# Mutating an antibody against a helix-turn-helix regulator

The target is a helix-turn-helix transcriptional regulator from Bacillota.

Target sequence: MVHWTLHIIMGERRLKIAEVAREAGLAWETVSKIYKGQAEFVSLKTIDALCKALDCQPGDLLKRKEGV

Starting antibody Fv: VH: QVQLVQSGPEVKKPGASVKVSCKASGYTSTFDHFSWVRQAPGQGLEWLGWIFPDSGRTNYAQKFQGRVTMTTDTSTSTASMELRSLRSDDTAVYYCARGNTFGIIGGELIDVDYLDPWGQGTLVTVSS VL: DIQMTQSPVSLSASVGDRVTITCRASQSIYNYLNWYQQKPGRAPKLLIYYASTLHTGGPSRFSGRGSETEFSLTISSLQPEDFATYYCQQDLSDPLTFGQGTKLEIK

Modelled complex:
Amino acid sequence: MVHWTLHIIMGERRLKIAEVAREAGLAWETVSKIYKGQAEFVSLKTIDALCKALDCQPGDLLKRKEGV
Amino acid sequence: QVQLVQSGPEVKKPGASVKVSCKASGYTSTFDHFSWVRQAPGQGLEWLGWIFPDSGRTNYAQKFQGRVTMTTDTSTSTASMELRSLRSDDTAVYYCARGNTFGIIGGELIDVDYLDPWGQGTLVTVSS
Amino acid sequence: DIQMTQSPVSLSASVGDRVTITCRASQSIYNYLNWYQQKPGRAPKLLIYYASTLHTGGPSRFSGRGSETEFSLTISSLQPEDFATYYCQQDLSDPLTFGQGTKLEIK
């Protein structure tokens, strides 16, 4: 199952949803849904904006784990 | 339940260094950090910095940048804070505290970062 | 740095009173505010996080509210064991900053 890991990166850097949203130029709700692992459809533009704001790669935002 | 136990009180002269240790017992998460906070006699709380034990990443308050070093030893679950070039106004109780970088409210992840638990405190006295 | 200003600096009240302590941030901190209780000679203890969430095991007489720049901690019916100093603290950004504290004395 593929899941978001944005909360891991943000936790390791002690970043808040509001700060990331502002830096990425994204709506708070957009970043919040990704943080909570609730986003199922996200544009490549949104992923790029997060990666620029966090200085990371798309693979740092997503992981695949086996399991239920 | 996590408990933080700190090293005993220290008496130092101006210009010396002090190292305060903080041992965690019980479960800790890889996303927990240790923060150090001090309280001068009759004064409020002042944050010095944090350390993530797994990565060793730190962030120090600018006031202490260059004078403080925080380290961890994951094999013993111990965080340490060293403060150098001590002055009389560094006399304070030094606390370690576990930082929780997210919480769960109503079943959802929330990006909180609160300090819980705290160690019992270590009095550091800097006297001439 | 985000400055946190508490009011009042000290307060005297009787057992059973309703007590409110306020905390103001120098800029919006959304809901990233925590409250701590510190009894004399003891370490601070978390009471409330994320502005209004009571820490597990905390007495229900404590409540927090507010957002952005204005926050309050309310004790609905003051008990003798509530004699302490109370600190607000923002966790939006480093450096973590605390209010100067409110010393609550029971008459």

Every structure and binding effect here comes from computation, not experiment. H: and L: mark the antibody's heavy and light chains, each numbered sequentially; unprefixed residues are the target's.

## Mutant 1

How would a binder carrying H:N100S fare against the starting design? It is predicted to bind far better, and becomes the incumbent.

Neither side chain at this CDR-H3 position holds a steady contact with the target. The gains appear in the light chain, where L:S93 settles against E19 and the L:D94 backbone hydrogen-bonds to it. The smaller serine may act indirectly, letting the loops seat differently.

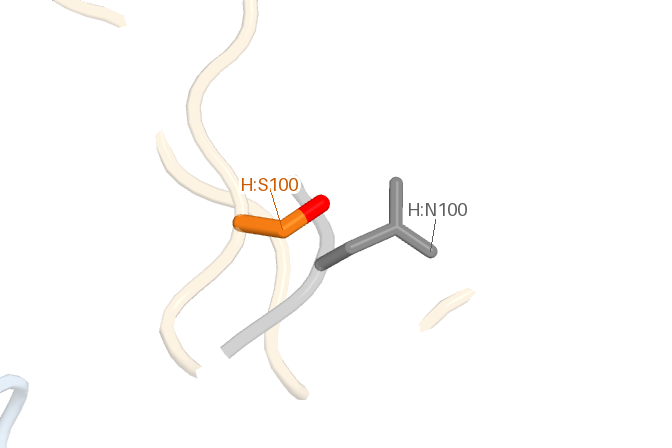
H:N100S, with no target residue near enough to draw; close-ups show old side chains in gray, new ones in orange and target residues in blue. Throughout, dashed lines are the polar contacts of just the one model drawn; the discussion ignores those that don't recur across predictions.

## Mutant 2

What do H:H33W and H:L109N do to affinity? They lower predicted affinity sharply.

In the incumbent, H:H33 in CDR-H1 lies against R14, and H:L109 in CDR-H3 against H7 and Y35. The mutant has no reliable docked structure. Tryptophan may crowd the first site, or polar asparagine may suit the two rings poorly.

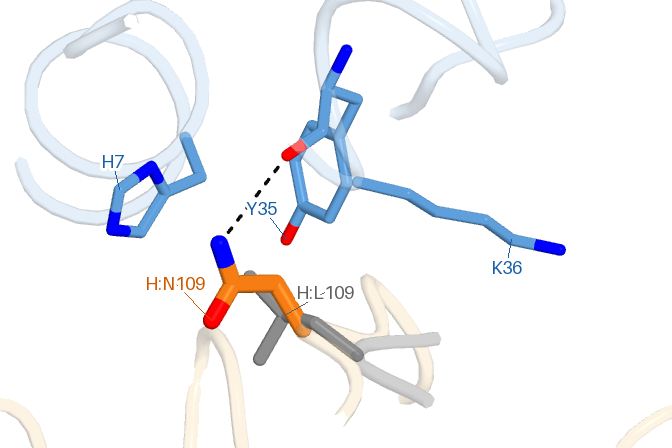
H:L109N beside H7, Y35 and K36.

## Mutant 3

Would H:F52G bind less well than the incumbent? No, it is predicted to bind better, and is carried forward.

The CDR-H2 phenylalanine rests on E12 and R14, while glycine makes no lasting contact. H:D113 gains a salt bridge to K16, although the backbones of H:D111 and L:D91 lose their hydrogen bonds to that lysine. Removing the ring may give the interface room to settle.

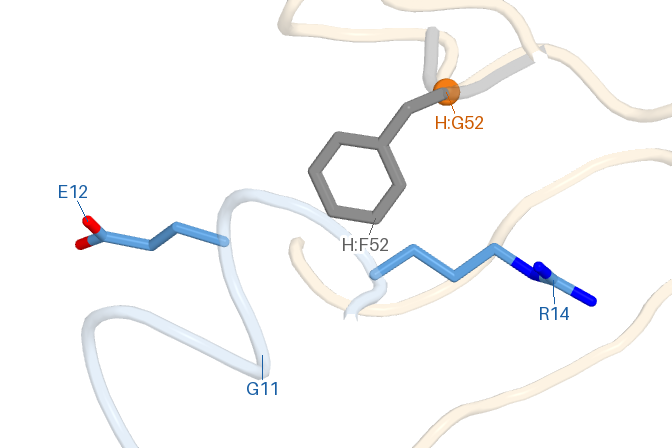
H:F52G near G11, E12 and R14.

## Mutant 4

Do H:L109I, H:D113N and L:D91S leave the target more firmly bound? No, much less firmly in the prediction, with no dependable binding arrangement.

Beforehand, H:L109 meets H7 and Y35, H:D113 forms salt bridges with R14 and K16, and L:D91 in CDR-L3 grazes K16. Removing acids beside this basic loop could hurt, but so could isoleucine's different branching.

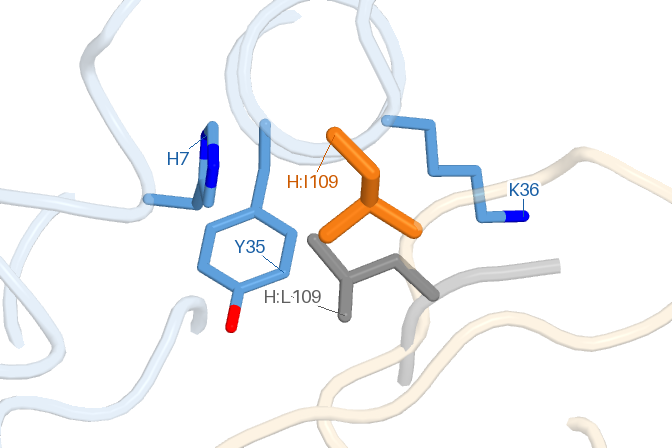
H:L109I beside H7, Y35 and K36.

## Mutant 5

What is the net effect of H:H33Q? A predicted loss in binding.

Glutamine still touches R14, but trades histidine's hydrogen bond to it for one to the G11 backbone. H:D113 also loses its salt bridge to R14. New contacts with H7, R13 and K36 apparently fail to make up for this.

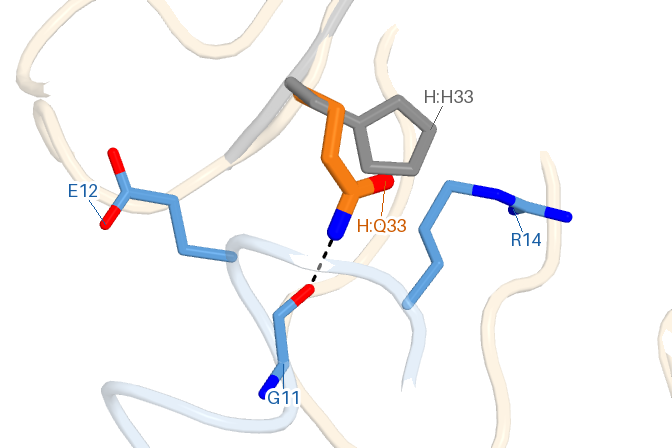
H:H33Q near G11, E12 and R14, with the old binder laid onto the new pose.

## Mutant 6

Do L:Y30W and L:S93A weaken or strengthen the grip? They weaken the modelled grip considerably.

Tryptophan in CDR-L1 leans on W28, as tyrosine does, but alanine gives up serine's contact with E19. The salt bridges from H:D113 and L:D94 to K16 disappear, while backbone hydrogen bonds to it return. Either mutation could be responsible.

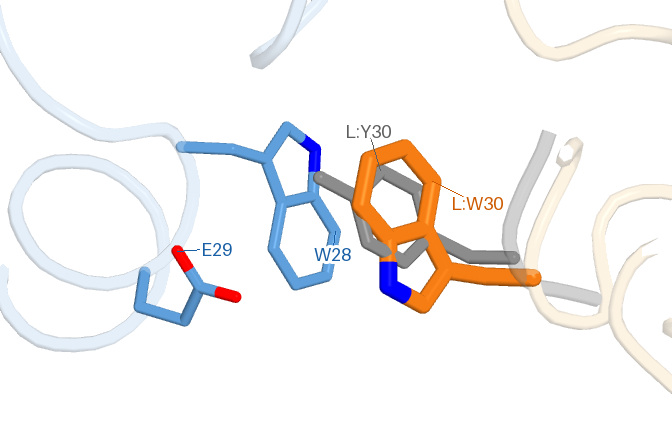
L:Y30W beside W28 and E29.

## Mutant 7

How would a binder with H:I110T and H:D113F fare? Likely better than the incumbent, so both CDR-H3 mutations stay.

The binder shifts on the target. Isoleucine only brushes Y35 and K36, whereas H:T110 hydrogen-bonds to Y35 through its backbone. H:F113 exchanges the salt bridges to R14 and K16 for a broad contact across G11, R14, L15 and K16. Arginine and lysine have long hydrocarbon stems, which can make a good bed for a ring.

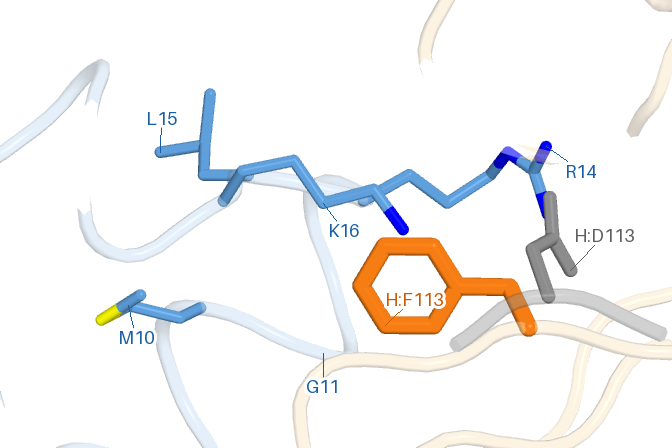
H:D113F among G11, R14, L15 and K16, with the old binder laid onto the new pose.

## Mutant 8

What does H:W50L do to affinity? It leaves predicted affinity about the same, and the incumbent stays.

Leucine takes over tryptophan's contact with R14, though H:R57 slips off R13. A smaller hydrophobic side chain seems sufficient at this CDR-H2 position.

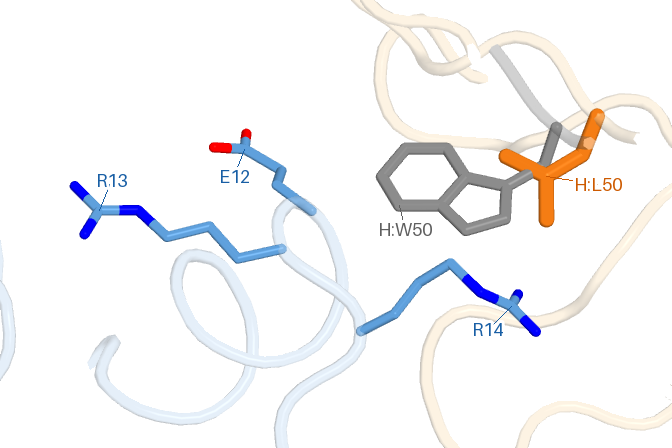
H:W50L beside E12, R13 and R14.

## Mutant 9

Would the mutant with H:F102W, H:L109G and L:D91E bind less well? Yes, much less well, according to the prediction.

The binder moves, and L:E91 adds a salt bridge to K16 while keeping its backbone hydrogen bond. However, H:W102 loses phenylalanine's contact with H7, and H:G109 loses leucine's with H7, Y35 and K36. The new charge pair may be poor compensation for that packing.

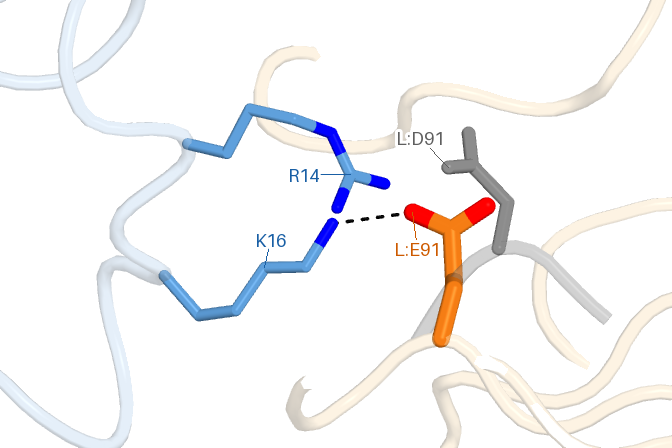
L:D91E near R14 and K16.

## Mutant 10

Does H:F113D leave the target more firmly bound? No, the computed hold is less firm.

Aspartate restores the salt bridges to R14 and K16 but gives up the ring's reach to G11 and L15. Because H:T110 stays in place, this reversal isolates position 113: here the predictions prefer aromatic packing to complementary charge.

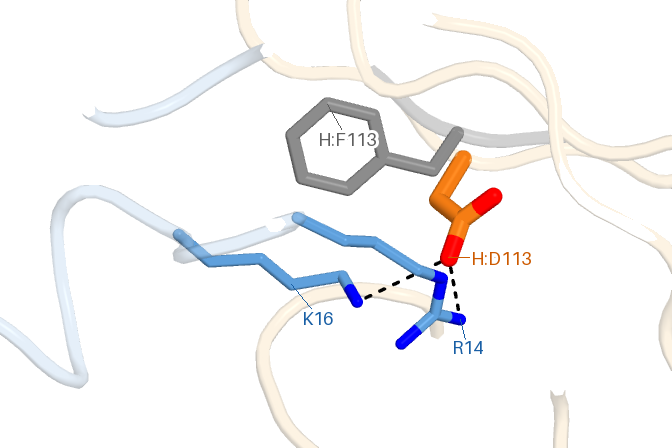
H:F113D beside R14 and K16, with the old binder laid onto the new pose.

## Mutant 11

What is the net effect of H:D111Y with H:F113Y? A large predicted loss, with no credible complex.

In the incumbent, H:D111 in CDR-H3 hydrogen-bonds to the I17 backbone, uses its own backbone to bond with K16 and Y35, and nestles against all three. Tyrosine may be too large for that niche. The hydroxyl added to H:F113, which spans G11 and R14 to K16, could also interfere.

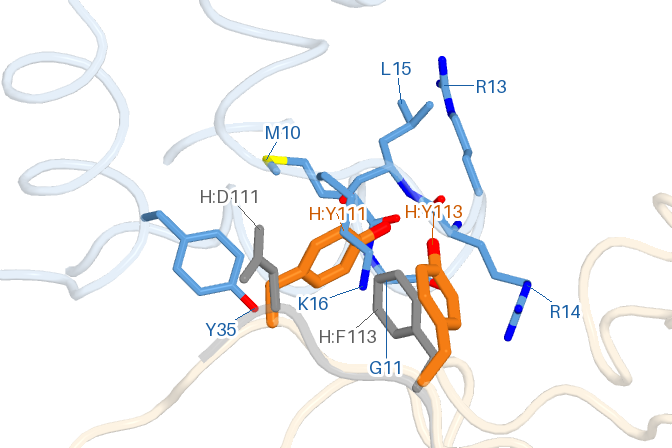
H:D111Y and H:F113Y near G11, R14, L15, K16 and Y35, with the mutant laid onto the earlier pose.

## Mutant 12

Do H:D54Q, H:T110W and H:D111L weaken or strengthen the grip? They are predicted to weaken it severely, and the mutant's placement is uncertain.

Glutamine removes a CDR-H2 charge that sits near the like-charged E12, which might seem helpful. But tryptophan adds bulk where H:T110 bonds to Y35, and leucine cannot reproduce H:D111's side-chain hydrogen bond to the I17 backbone. The individual effects cannot be separated.

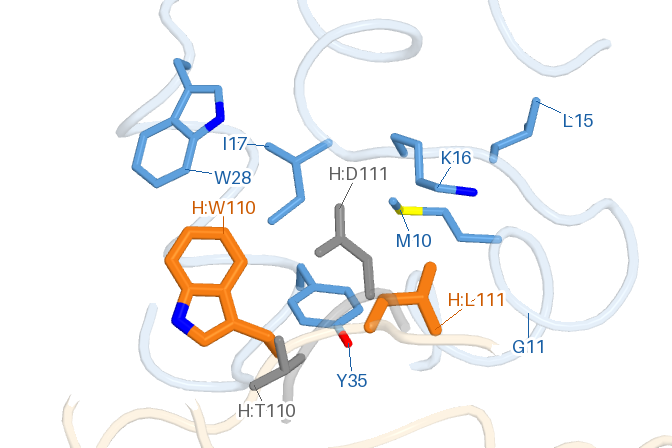
H:D111L and H:T110W near L15, K16, I17, W28 and Y35.

## Mutant 13

How would a binder carrying H:H33Y fare? Likely far worse than the incumbent.

Histidine now hydrogen-bonds to the G11 backbone and touches R14; tyrosine does neither. H:F113 also leaves G11, and H:D111 loses its bond to Y35. Together with the glutamine result, this suggests that histidine's particular shape and polarity suit the site.

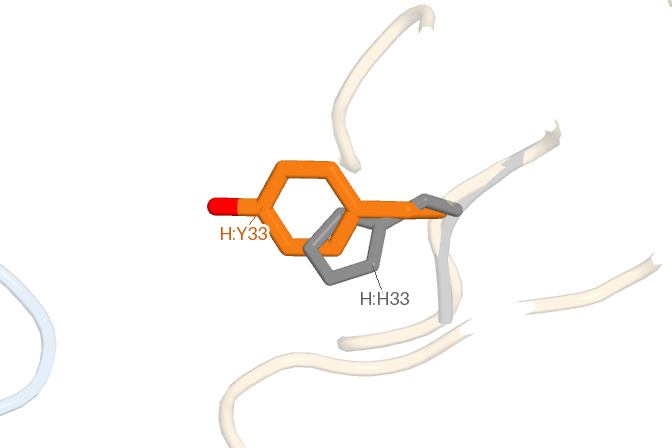
H:H33Y, with the old binder laid onto the new pose and no target residue near enough to draw.

## Mutant 14

What do H:F31L and H:L109M do to affinity? They lower it in the prediction.

H:L31 in CDR-H1 keeps phenylalanine's contacts with I8 and E12, and H:M109 keeps leucine's with H7, Y35 and K36. The contacts do not explain the loss.

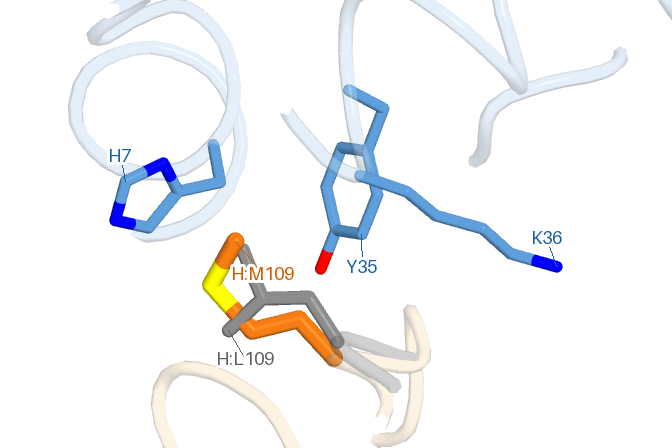
H:L109M beside H7, Y35 and K36.

## Mutant 15

Would H:T101S with L:D91N bind less well? Yes, predicted binding is far poorer.

Serine in CDR-H3 keeps threonine's contact with G11 and adds a hydrogen bond to its backbone. L:N91 retains the backbone bond to K16, but lacks aspartate's charge. The damage may lie nearby, as H:F113 leaves G11 and L15, and H:D111 loses its backbone bond to K16.

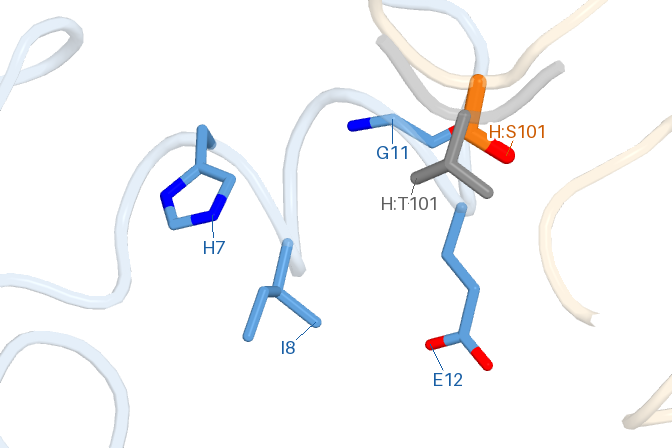
H:T101S near H7, I8, G11 and E12.

## Mutant 16

Do H:T110H and L:D94A leave the target more firmly bound? No, about as firmly in the model, so neither is kept.

Histidine preserves the bond to Y35, which comes from the binder's backbone. Alanine in CDR-L3 drops a salt bridge to R14, but new hydrogen bonds to R14 from H:H33 and the H:S100 backbone may offset that.

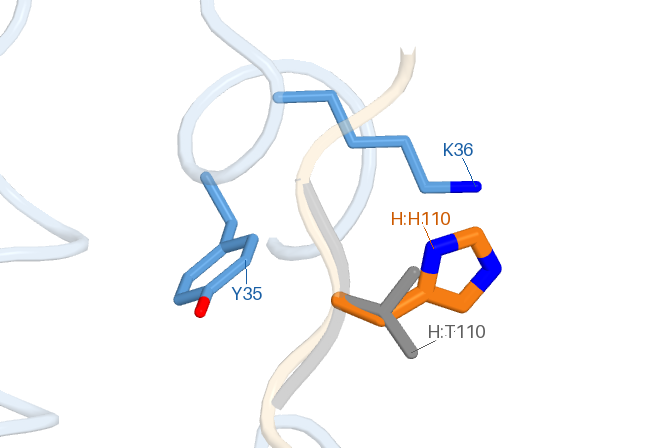
H:T110H beside Y35 and K36.

## Mutant 17

What is the net effect of H:F31Y, L:D94T and L:L96F? A predicted gain in binding, making this the new incumbent.

The binder shifts, and H:Y31 touches G11 and E12 where phenylalanine touched I8 and E12. L:T94 exchanges a salt bridge to R14 for backbone and side-chain hydrogen bonds to E19. L:F96, in CDR-L3, lies against K16, whereas leucine only skims R14.

R14 finds new partners in H:D54 and the backbones of H:T30 and H:D32. These changes seem to outweigh lost CDR-H3 contacts with H7, G11 and K36, though no single mutation can claim the credit.

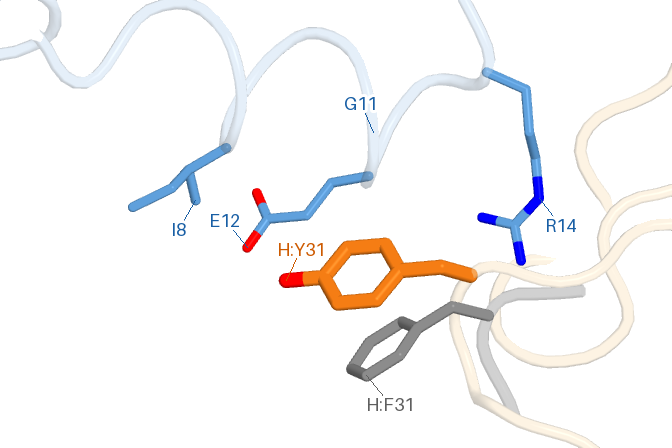
H:F31Y near I8, G11, E12 and R14, with the old binder laid onto the new pose.

## Mutant 18

Does H:D111G weaken or strengthen the grip? It weakens the predicted grip drastically, leaving no trustworthy docked structure.

Aspartate now forms a salt bridge with K16, hydrogen-bonds to the I17 backbone and fits against I17 and Y35. Glycine removes that side chain and may loosen the loop too. With the tyrosine and leucine mutants also faring badly, a short acidic residue looks important here.

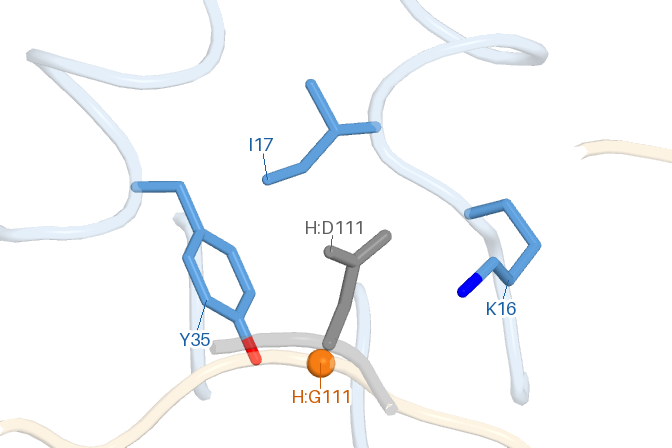
H:D111G near K16, I17 and Y35, with the mutant laid onto the earlier pose.

## What this target wants

The best design is mutant 17, which has a confidently modelled interface and is predicted to bind far better than the start. It carries H:F31Y, H:F52G, H:N100S, H:I110T, H:D113F, L:D94T and L:L96F.

Final sequence: VH: QVQLVQSGPEVKKPGASVKVSCKASGYTSTYDHFSWVRQAPGQGLEWLGWIGPDSGRTNYAQKFQGRVTMTTDTSTSTASMELRSLRSDDTAVYYCARGSTFGIIGGELTDVFYLDPWGQGTLVTVSS VL: DIQMTQSPVSLSASVGDRVTITCRASQSIYNYLNWYQQKPGRAPKLLIYYASTLHTGGPSRFSGRGSETEFSLTISSLQPEDFATYYCQQDLSTPFTFGQGTKLEIK

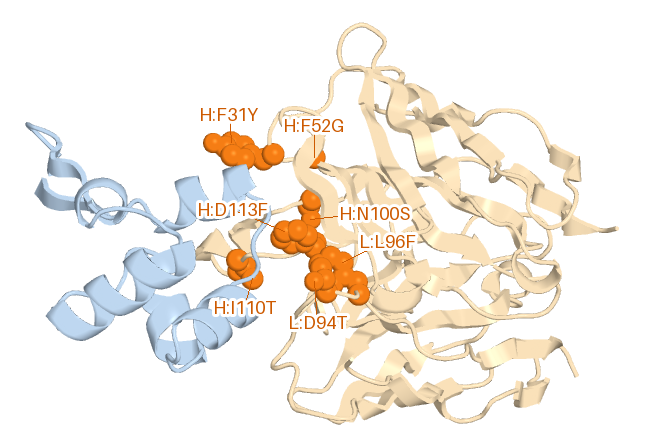
The final complex, with the target pale blue, the binder pale orange and side chains that differ from the start as orange spheres.

The predictions favor surrounding the target's R14 to K16 loop with both rings and polar groups. H:F113 covers R14 and K16, and L:F96 also meets K16. H:D111 anchors K16 and I17, while H:D54 and the CDR-H1 backbone hold R14. H:W50 adds hydrophobic contact with R14, a job leucine could also do when tested.

Around that center, the favored design places leucine at H:109 against H7 and Y35, an acid at H:108 against K36, and tyrosines at L:30 and L:32 against W28. The small polar L:S93 and L:T94 meet E19. Small residues are also preferred at H:52 and H:100, even without direct contacts.

The predictions argue against replacing H:D111 or H:H33, although the histidine has no steady contact in the final model. Every mutant altering H:L109 or L:D91 also loses ground, though always with other mutations present. Finally, avoid assuming that a basic patch always calls for another acid: at H:113, the predictions favor phenylalanine over aspartate and its salt bridges.